The starting design is a helical minibinder of 90 residues, modelled against a DUF2283 domain-containing protein from Alphaproteobacteria.

Target sequence: MIEFAGKSYEATIGSDLQRDGMYLELADQDQRVVGEIFFSDVDGKMTVTLFQPEVPLEMIEWMIATARVRLPPADTTPG

Starting design: SVEELKKKYKKISNEEKAKYLRRLVSGDIEMPDEEKIELAKFLFEEIKKDNLELAKKQIELIKKVKFSKKFSKEQKRLAERIVKVLEGAL

Modelled complex:
Amino acid sequence: MIEFAGKSYEATIGSDLQRDGMYLELADQDQRVVGEIFFSDVDGKMTVTLFQPEVPLEMIEWMIATARVRLPPADTTPG
Amino acid sequence: SVEELKKKYKKISNEEKAKYLRRLVSGDIEMPDEEKIELAKFLFEEIKKDNLELAKKQIELIKKVKFSKKFSKEQKRLAERIVKVLEGAL
């Protein structure tokens, strides 16, 4: 559970079994997906998909920062 | 909770149901395994009503967990249990 602009969201991270890659997904309290960042293992690119026309800016900032740390595979390059 | 999730999941597309079915295993969703299995069966049955081939595909995708380095022993055990339940529901 995480809060942005006074509203609660649930963030989940995992491996996508259909696409080779990792996702970070935010859902609201009604389990509606608000946004997703996907890291593709195939080409190393990240994409953002938003499911609402407006989202809190701090939500976007948090998602980007988290995705950059959590979604790429662990590598041999320290910090 | 599980019952609230079932109500919400019933309203989404079959592709989205399939995604959440897989993510019960491959994601970091925090809930008891028994609830995950119950939700997986529910989602599978809902998908199967409309699209048997899509439902069968989820079983094959979840079987990949066993052979992947990305998943913990706990995730692999859950995937095995879910596959058995879903195959029994075919």

All structures and effects described here are computed predictions, and none has been confirmed by experiment.

Helix 2 of the binder lies across the target's strands and an adjoining loop. Its Lys19 and Arg23 meet acidic target side chains, while Arg22 and Ser26 rest against target Leu17. Just past this helix, binder Asp28 pairs its backbone with that of target Ile13. On one flank, helix 1 touches the target loop from Gln29 to Gln31. On the other, binder Leu61, Val65 and Phe71 gather around target Ser15, Leu17 and Gln18, and binder Lys70 pairs with target Asp41. Each variant carries one binder substitution and is compared with the parent, the best design up to that point.

Arg23→Tyr ranks worse than the starting design. The arginine forms salt bridges with target Asp16, Glu25 and Glu36, and with tyrosine the binder has no reliable placement. A neutral ring probably cannot replace a flexible cation in this acidic patch, even though it removes a like charge near target Arg19.

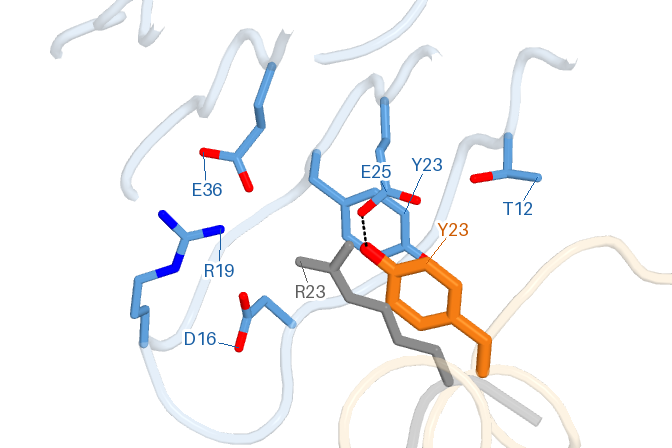
Arg23→Tyr, with the old side chain in gray, the new one in orange, and target residues including Asp16, Glu25 and Glu36 in blue. Each close-up shows one of several predicted models, with close polar atoms joined by dashes; the text counts only contacts that most of the models share.

With Ser26→Gln, computed binding goes down. The serine, at the end of helix 2, hydrogen bonds to the backbone of target Ser15 and touches target Leu17. The variant's pose is uncertain, but glutamine may be too long for so close an approach.

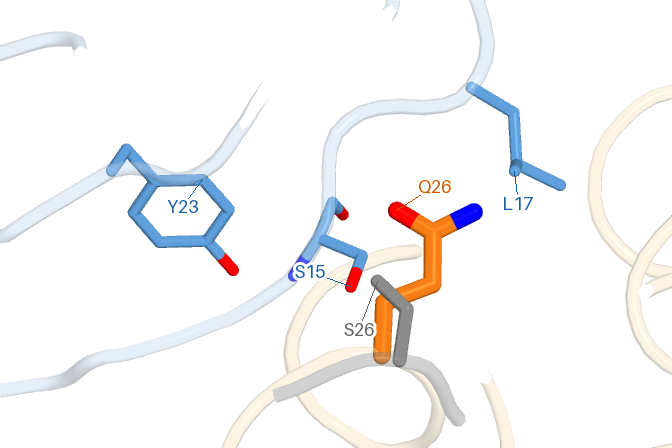
Ser26→Gln beside target Ser15, Leu17 and Tyr23.

Gly27→Ile gives a predicted loss. This loop glycine only grazes target Ile13, Gly14 and Tyr23, yet replacing it leaves the complex poorly defined. The position may lack room for a side chain or need a backbone shape that glycine adopts easily.

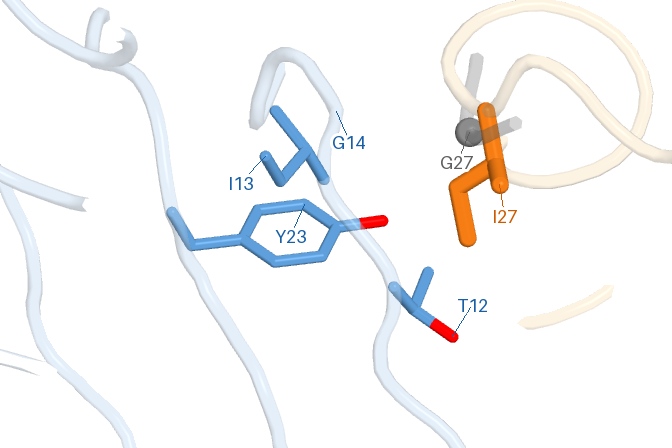
Gly27→Ile near target Ile13, Gly14 and Tyr23.

The predicted effect of Ser26→Ile is negative. Isoleucine lacks the hydroxyl that bonds to the backbone of target Ser15, and no dependable pose emerges. A branched hydrocarbon seems ill suited to these polar backbone groups, despite the nearby target Leu17.

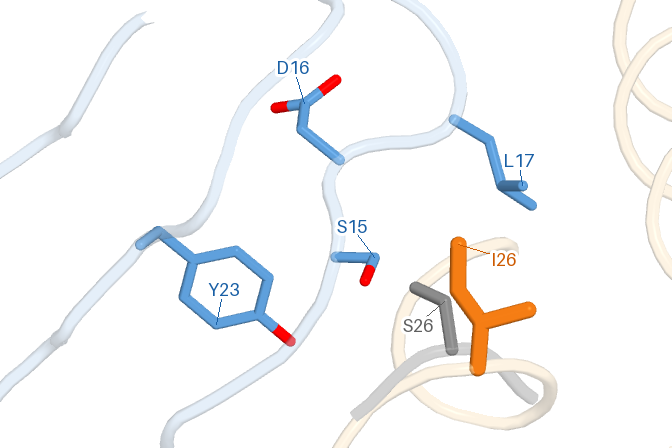
Ser26→Ile overlaid on the parent's pose, with target Ser15, Asp16, Leu17 and Tyr23.

Ile12→Leu produces a large predicted gain and becomes the parent. In the loop before helix 2, isoleucine makes no consistent target contact, whereas leucine lies against target Gln31 and Arg32. Moving the branch point outward may let the side chain fit this surface. Elsewhere, binder Ser26 and the Gly27 backbone gain hydrogen bonds to target Tyr23, and binder Asp28 gains a salt bridge with target Arg70. Some contacts disappear, including the Ser26 side-chain bond to target Ser15, so the gain may reflect a broader resettling of the binder.

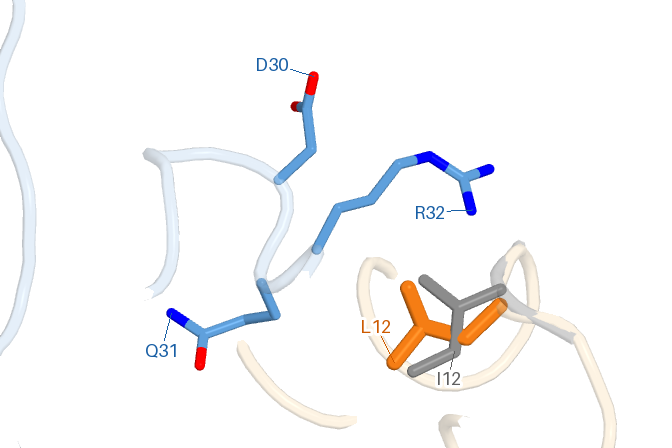
Ile12→Leu, with the earlier binder overlaid on the variant's pose, beside target Asp30, Gln31 and Arg32.

Asp28→Asn ranks worse than this new parent. Asparagine keeps the hydrogen bonds and packing with target Ile13 but loses the salt bridge to target Arg70, and binder Arg23 parts from target Asp16. Since the two side chains are nearly the same shape, the missing charge is the likely cause.

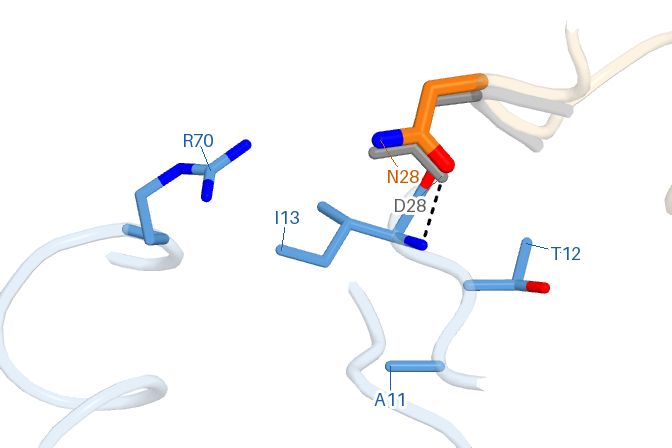
Asp28→Asn with target Ala11, Thr12, Ile13 and Arg70.

Computed binding falls sharply with Phe71→Glu. The phenylalanine reaches from a binder loop to cover target Ser15 and Leu17, and the variant cannot be placed with confidence. Glutamate presumably gives up that nonpolar cover while bringing negative charge toward an already acidic loop.

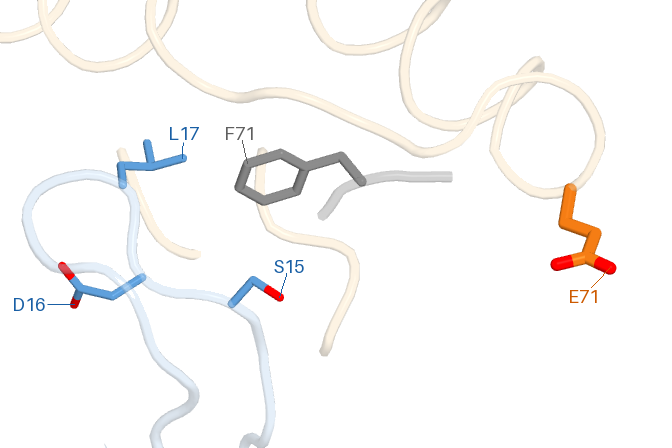
Phe71→Glu overlaid on the parent's pose, near target Ser15, Asp16 and Leu17.

Glu16→Tyr brings a predicted loss. This helix 2 position exchanges a salt bridge with target Arg32 for packing against target Val33 and Phe51. Binder Arg23 also loses its contacts with target Asp16, Tyr23 and Glu36, while binder Lys19 picks up Glu36 but nears the like charge of target Arg19. The new packing apparently does not repay the disturbed charge network.

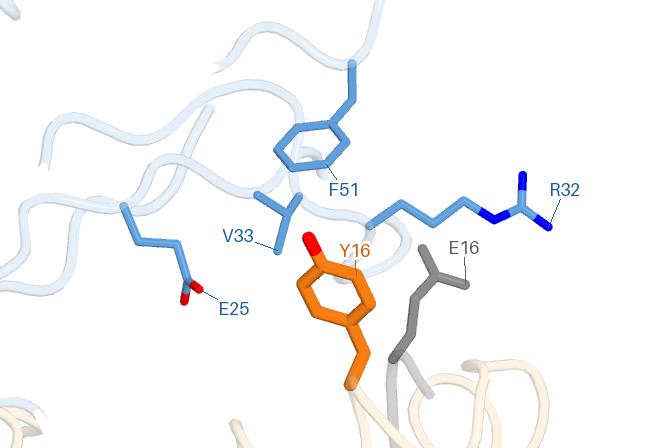
Glu16→Tyr among target Glu25, Arg32, Val33 and Phe51.

Lys8→Leu leaves the ranking about the same and is not retained. In helix 1, leucine still touches target Asp30 and Gln31 but loses the hydrogen bond to the backbone of target Gln29. That bond appears dispensable, as does the bridge from binder Arg23 to target Asp16, which also lapses.

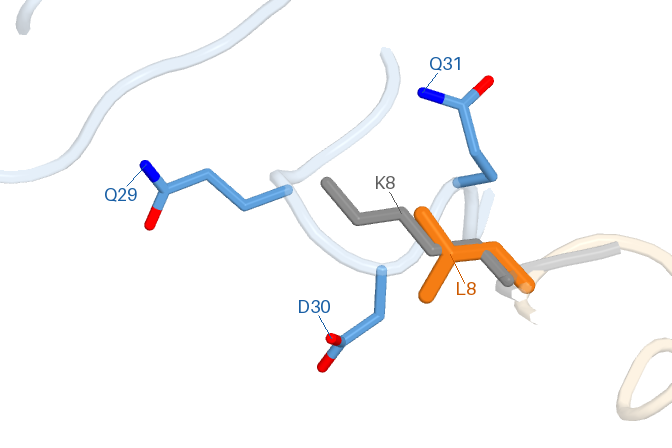
Lys8→Leu beside target Gln29, Asp30 and Gln31.

Gly27→Tyr ranks far worse. The parent's glycine backbone hydrogen bonds to target Tyr23, whereas the variant has no well-defined docking position. As with isoleucine, added bulk probably keeps the loop from approaching the target strands.

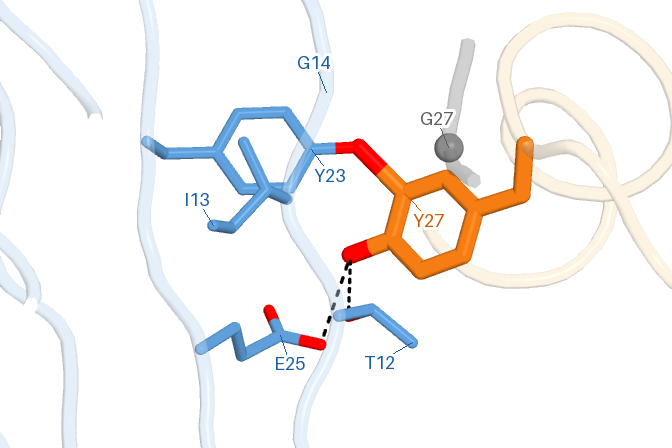
Gly27→Tyr with target Ile13, Gly14, Tyr23 and Glu25.

For Asp28→Gln, the predicted effect is negative. Glutamine preserves the backbone pairing with target Ile13 but loses the side-chain bond to it, and offers target Arg70 a hydrogen bond in place of a salt bridge. Binder Gly27 lets go of target Tyr23, and binder Arg23 trades target Asp16 and Glu36 for Thr12. Both the extra length and the lost charge may contribute.

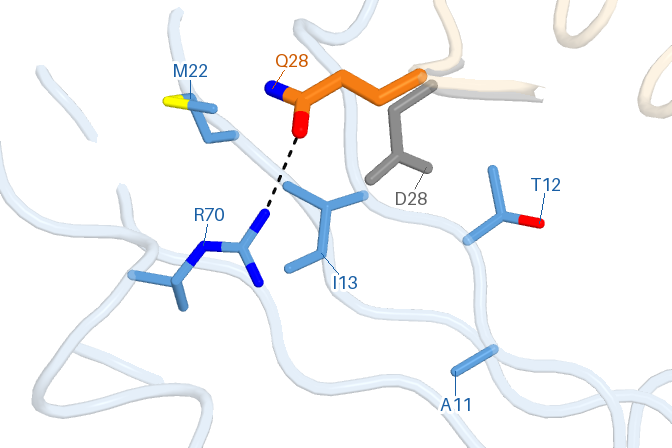
Asp28→Gln near target Thr12, Ile13, Met22 and Arg70.

Asp28→Leu causes a large predicted loss. Leucine can supply neither the side-chain hydrogen bond to target Ile13 nor the charge for target Arg70, and the binding mode becomes uncertain. The milder losses with the two amides suggest that polarity matters here as well as charge.

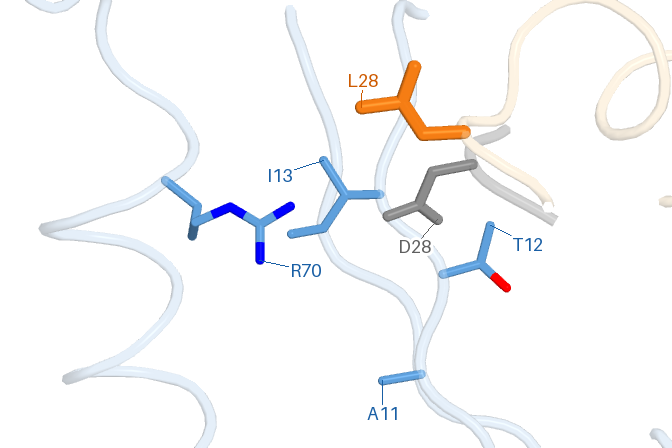
Asp28→Leu beside target Ala11, Thr12, Ile13 and Arg70.

Computed binding is essentially unchanged by Ala18→Ser, so alanine stays. Neither residue makes a lasting target contact from this helix 2 position. Binder Val65 gains a contact with target Leu17, without evident benefit.

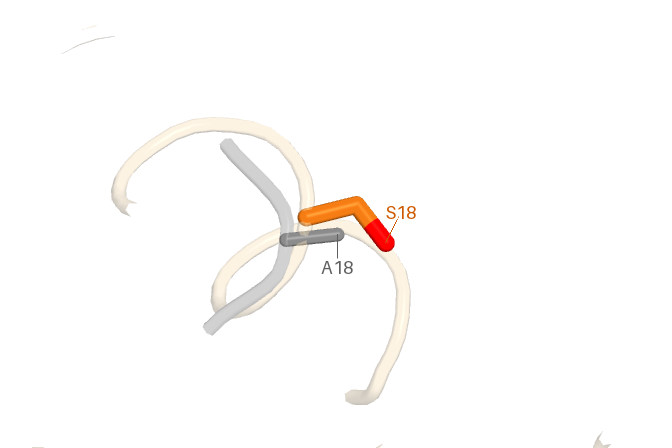
Ala18→Ser, with no target residue close enough to be drawn.

With Gly27→Pro, computed binding goes down steeply. Proline restricts the backbone and has no amide hydrogen, either of which could disrupt the loop's hydrogen bonding to target Tyr23, although the pose is too uncertain to show this. Losses with three quite different replacements point to a need for glycine itself.

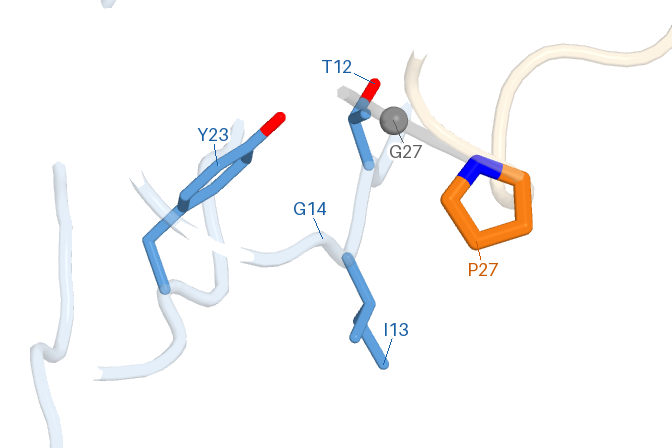
Gly27→Pro overlaid on the parent's pose, with target Thr12, Ile13, Gly14 and Tyr23.

Leu12→His ranks about level with the parent, and leucine is kept. Histidine maintains the packing against target Gln31 and Arg32 and adds a hydrogen bond to the backbone of target Asp30. Reaching this loop with a suitable shape seems to matter more than being hydrophobic.

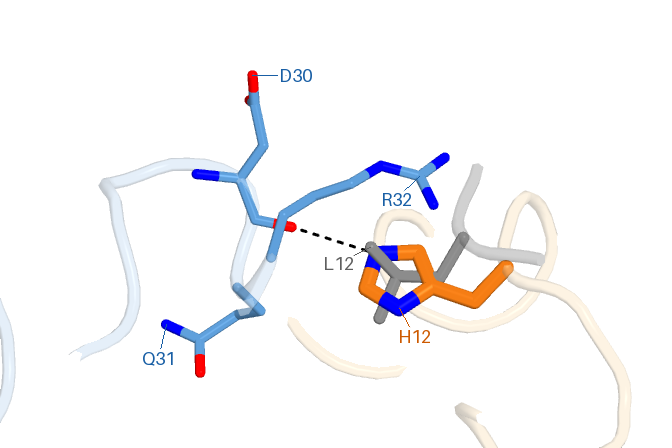
Leu12→His against target Asp30, Gln31 and Arg32.

Ser26→Asp ranks far better and is carried forward. Aspartate keeps the serine's contact with target Leu17 and its hydrogen bond to target Tyr23. It adds a hydrogen bond to the Leu17 backbone, backbone pairing with target Ser15, and packing against Ser15 and Tyr23. These gains apparently outweigh the like charge of nearby target Asp16 and the loss of the bridge from binder Arg23 to target Glu36. A short hydrogen-bond acceptor may fit where glutamine and isoleucine do not, though those were tested on the starting design.

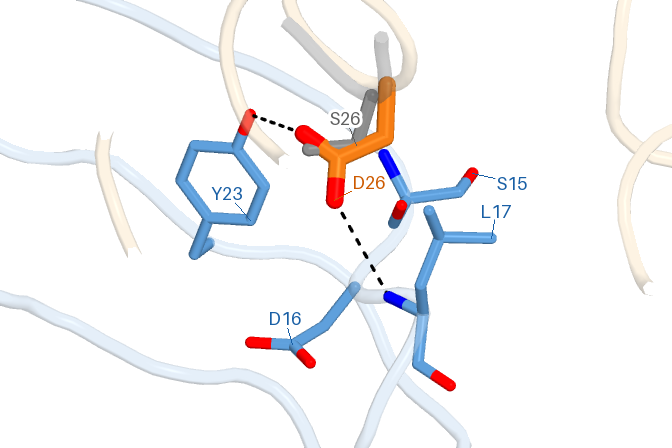
Ser26→Asp among target Ser15, Asp16, Leu17 and Tyr23.

Tyr20→Lys has a positive predicted effect and joins Leu12 and Asp26 in the parent. From helix 2, tyrosine simply leans on target Gln31, while lysine keeps that contact and hydrogen bonds to both its side chain and its backbone. The backbone of binder Lys11 also bonds to target Arg32, and binder Lys70 gains a salt bridge with target Asp20. The added polar contacts plausibly explain the gain, even as binder Leu61 and Val65 lose touch with target Leu17.

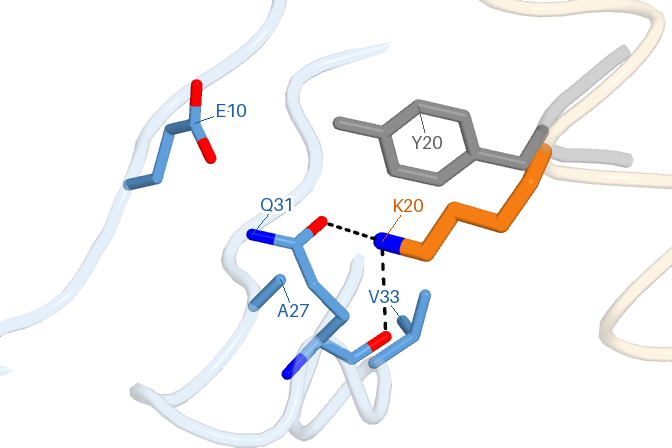
Tyr20→Lys near target Glu10, Ala27, Gln31 and Val33.

Leu61→Ser makes little difference to computed binding and is not adopted. This helix 4 position swaps packing against target Gln18 for a hydrogen bond to it, and binder Val65 regains contact with target Leu17. The two arrangements appear roughly equivalent.

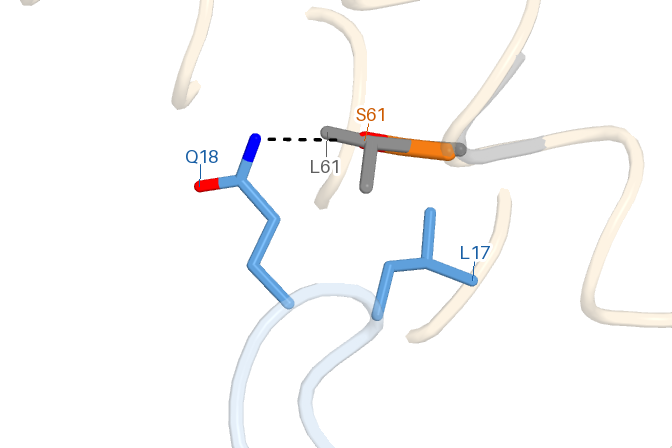
Leu61→Ser beside target Leu17 and Gln18.

The best design overall is Ile12→Leu/Tyr20→Lys/Ser26→Asp, which ranks far better than the start and has a confidently predicted interface.

Final design: SVEELKKKYKKLSNEEKAKKLRRLVDGDIEMPDEEKIELAKFLFEEIKKDNLELAKKQIELIKKVKFSKKFSKEQKRLAERIVKVLEGAL

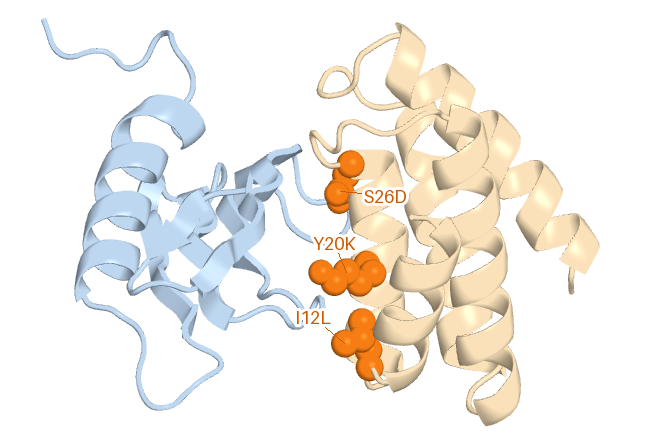
The whole final complex, with the target in pale blue, the binder in pale orange, and the side chains that differ from the start as orange spheres.

Against this target, the predictions favor a compact, polar segment at binder positions 26 to 28. Asp26 bonds to target Tyr23 and the Leu17 backbone, Gly27 brings its own backbone up to Tyr23, and Asp28 pairs with target Ile13. Aspartate outranks every alternative tried at 28, although its bridge to target Arg70 is not a steady contact in the final model. Around this segment, the predictions favor arginine at 23 facing the target's acidic patch, phenylalanine at 71 over target Ser15 and Leu17, and glutamate at 16 opposite target Arg32. The target loop bearing Gln31 and Arg32 is best served by leucine or histidine at binder position 12 and a hydrogen-bonding lysine at 20.

Binder positions 8, 18 and 61 each tolerate the one substitution tried. The changes to avoid, on these predictions, are bulk or proline at 27, a longer or branched nonpolar side chain at 26, a neutral and especially a hydrophobic residue at 28, an acid at 71, and an aromatic ring in place of the charge at 16 or 23.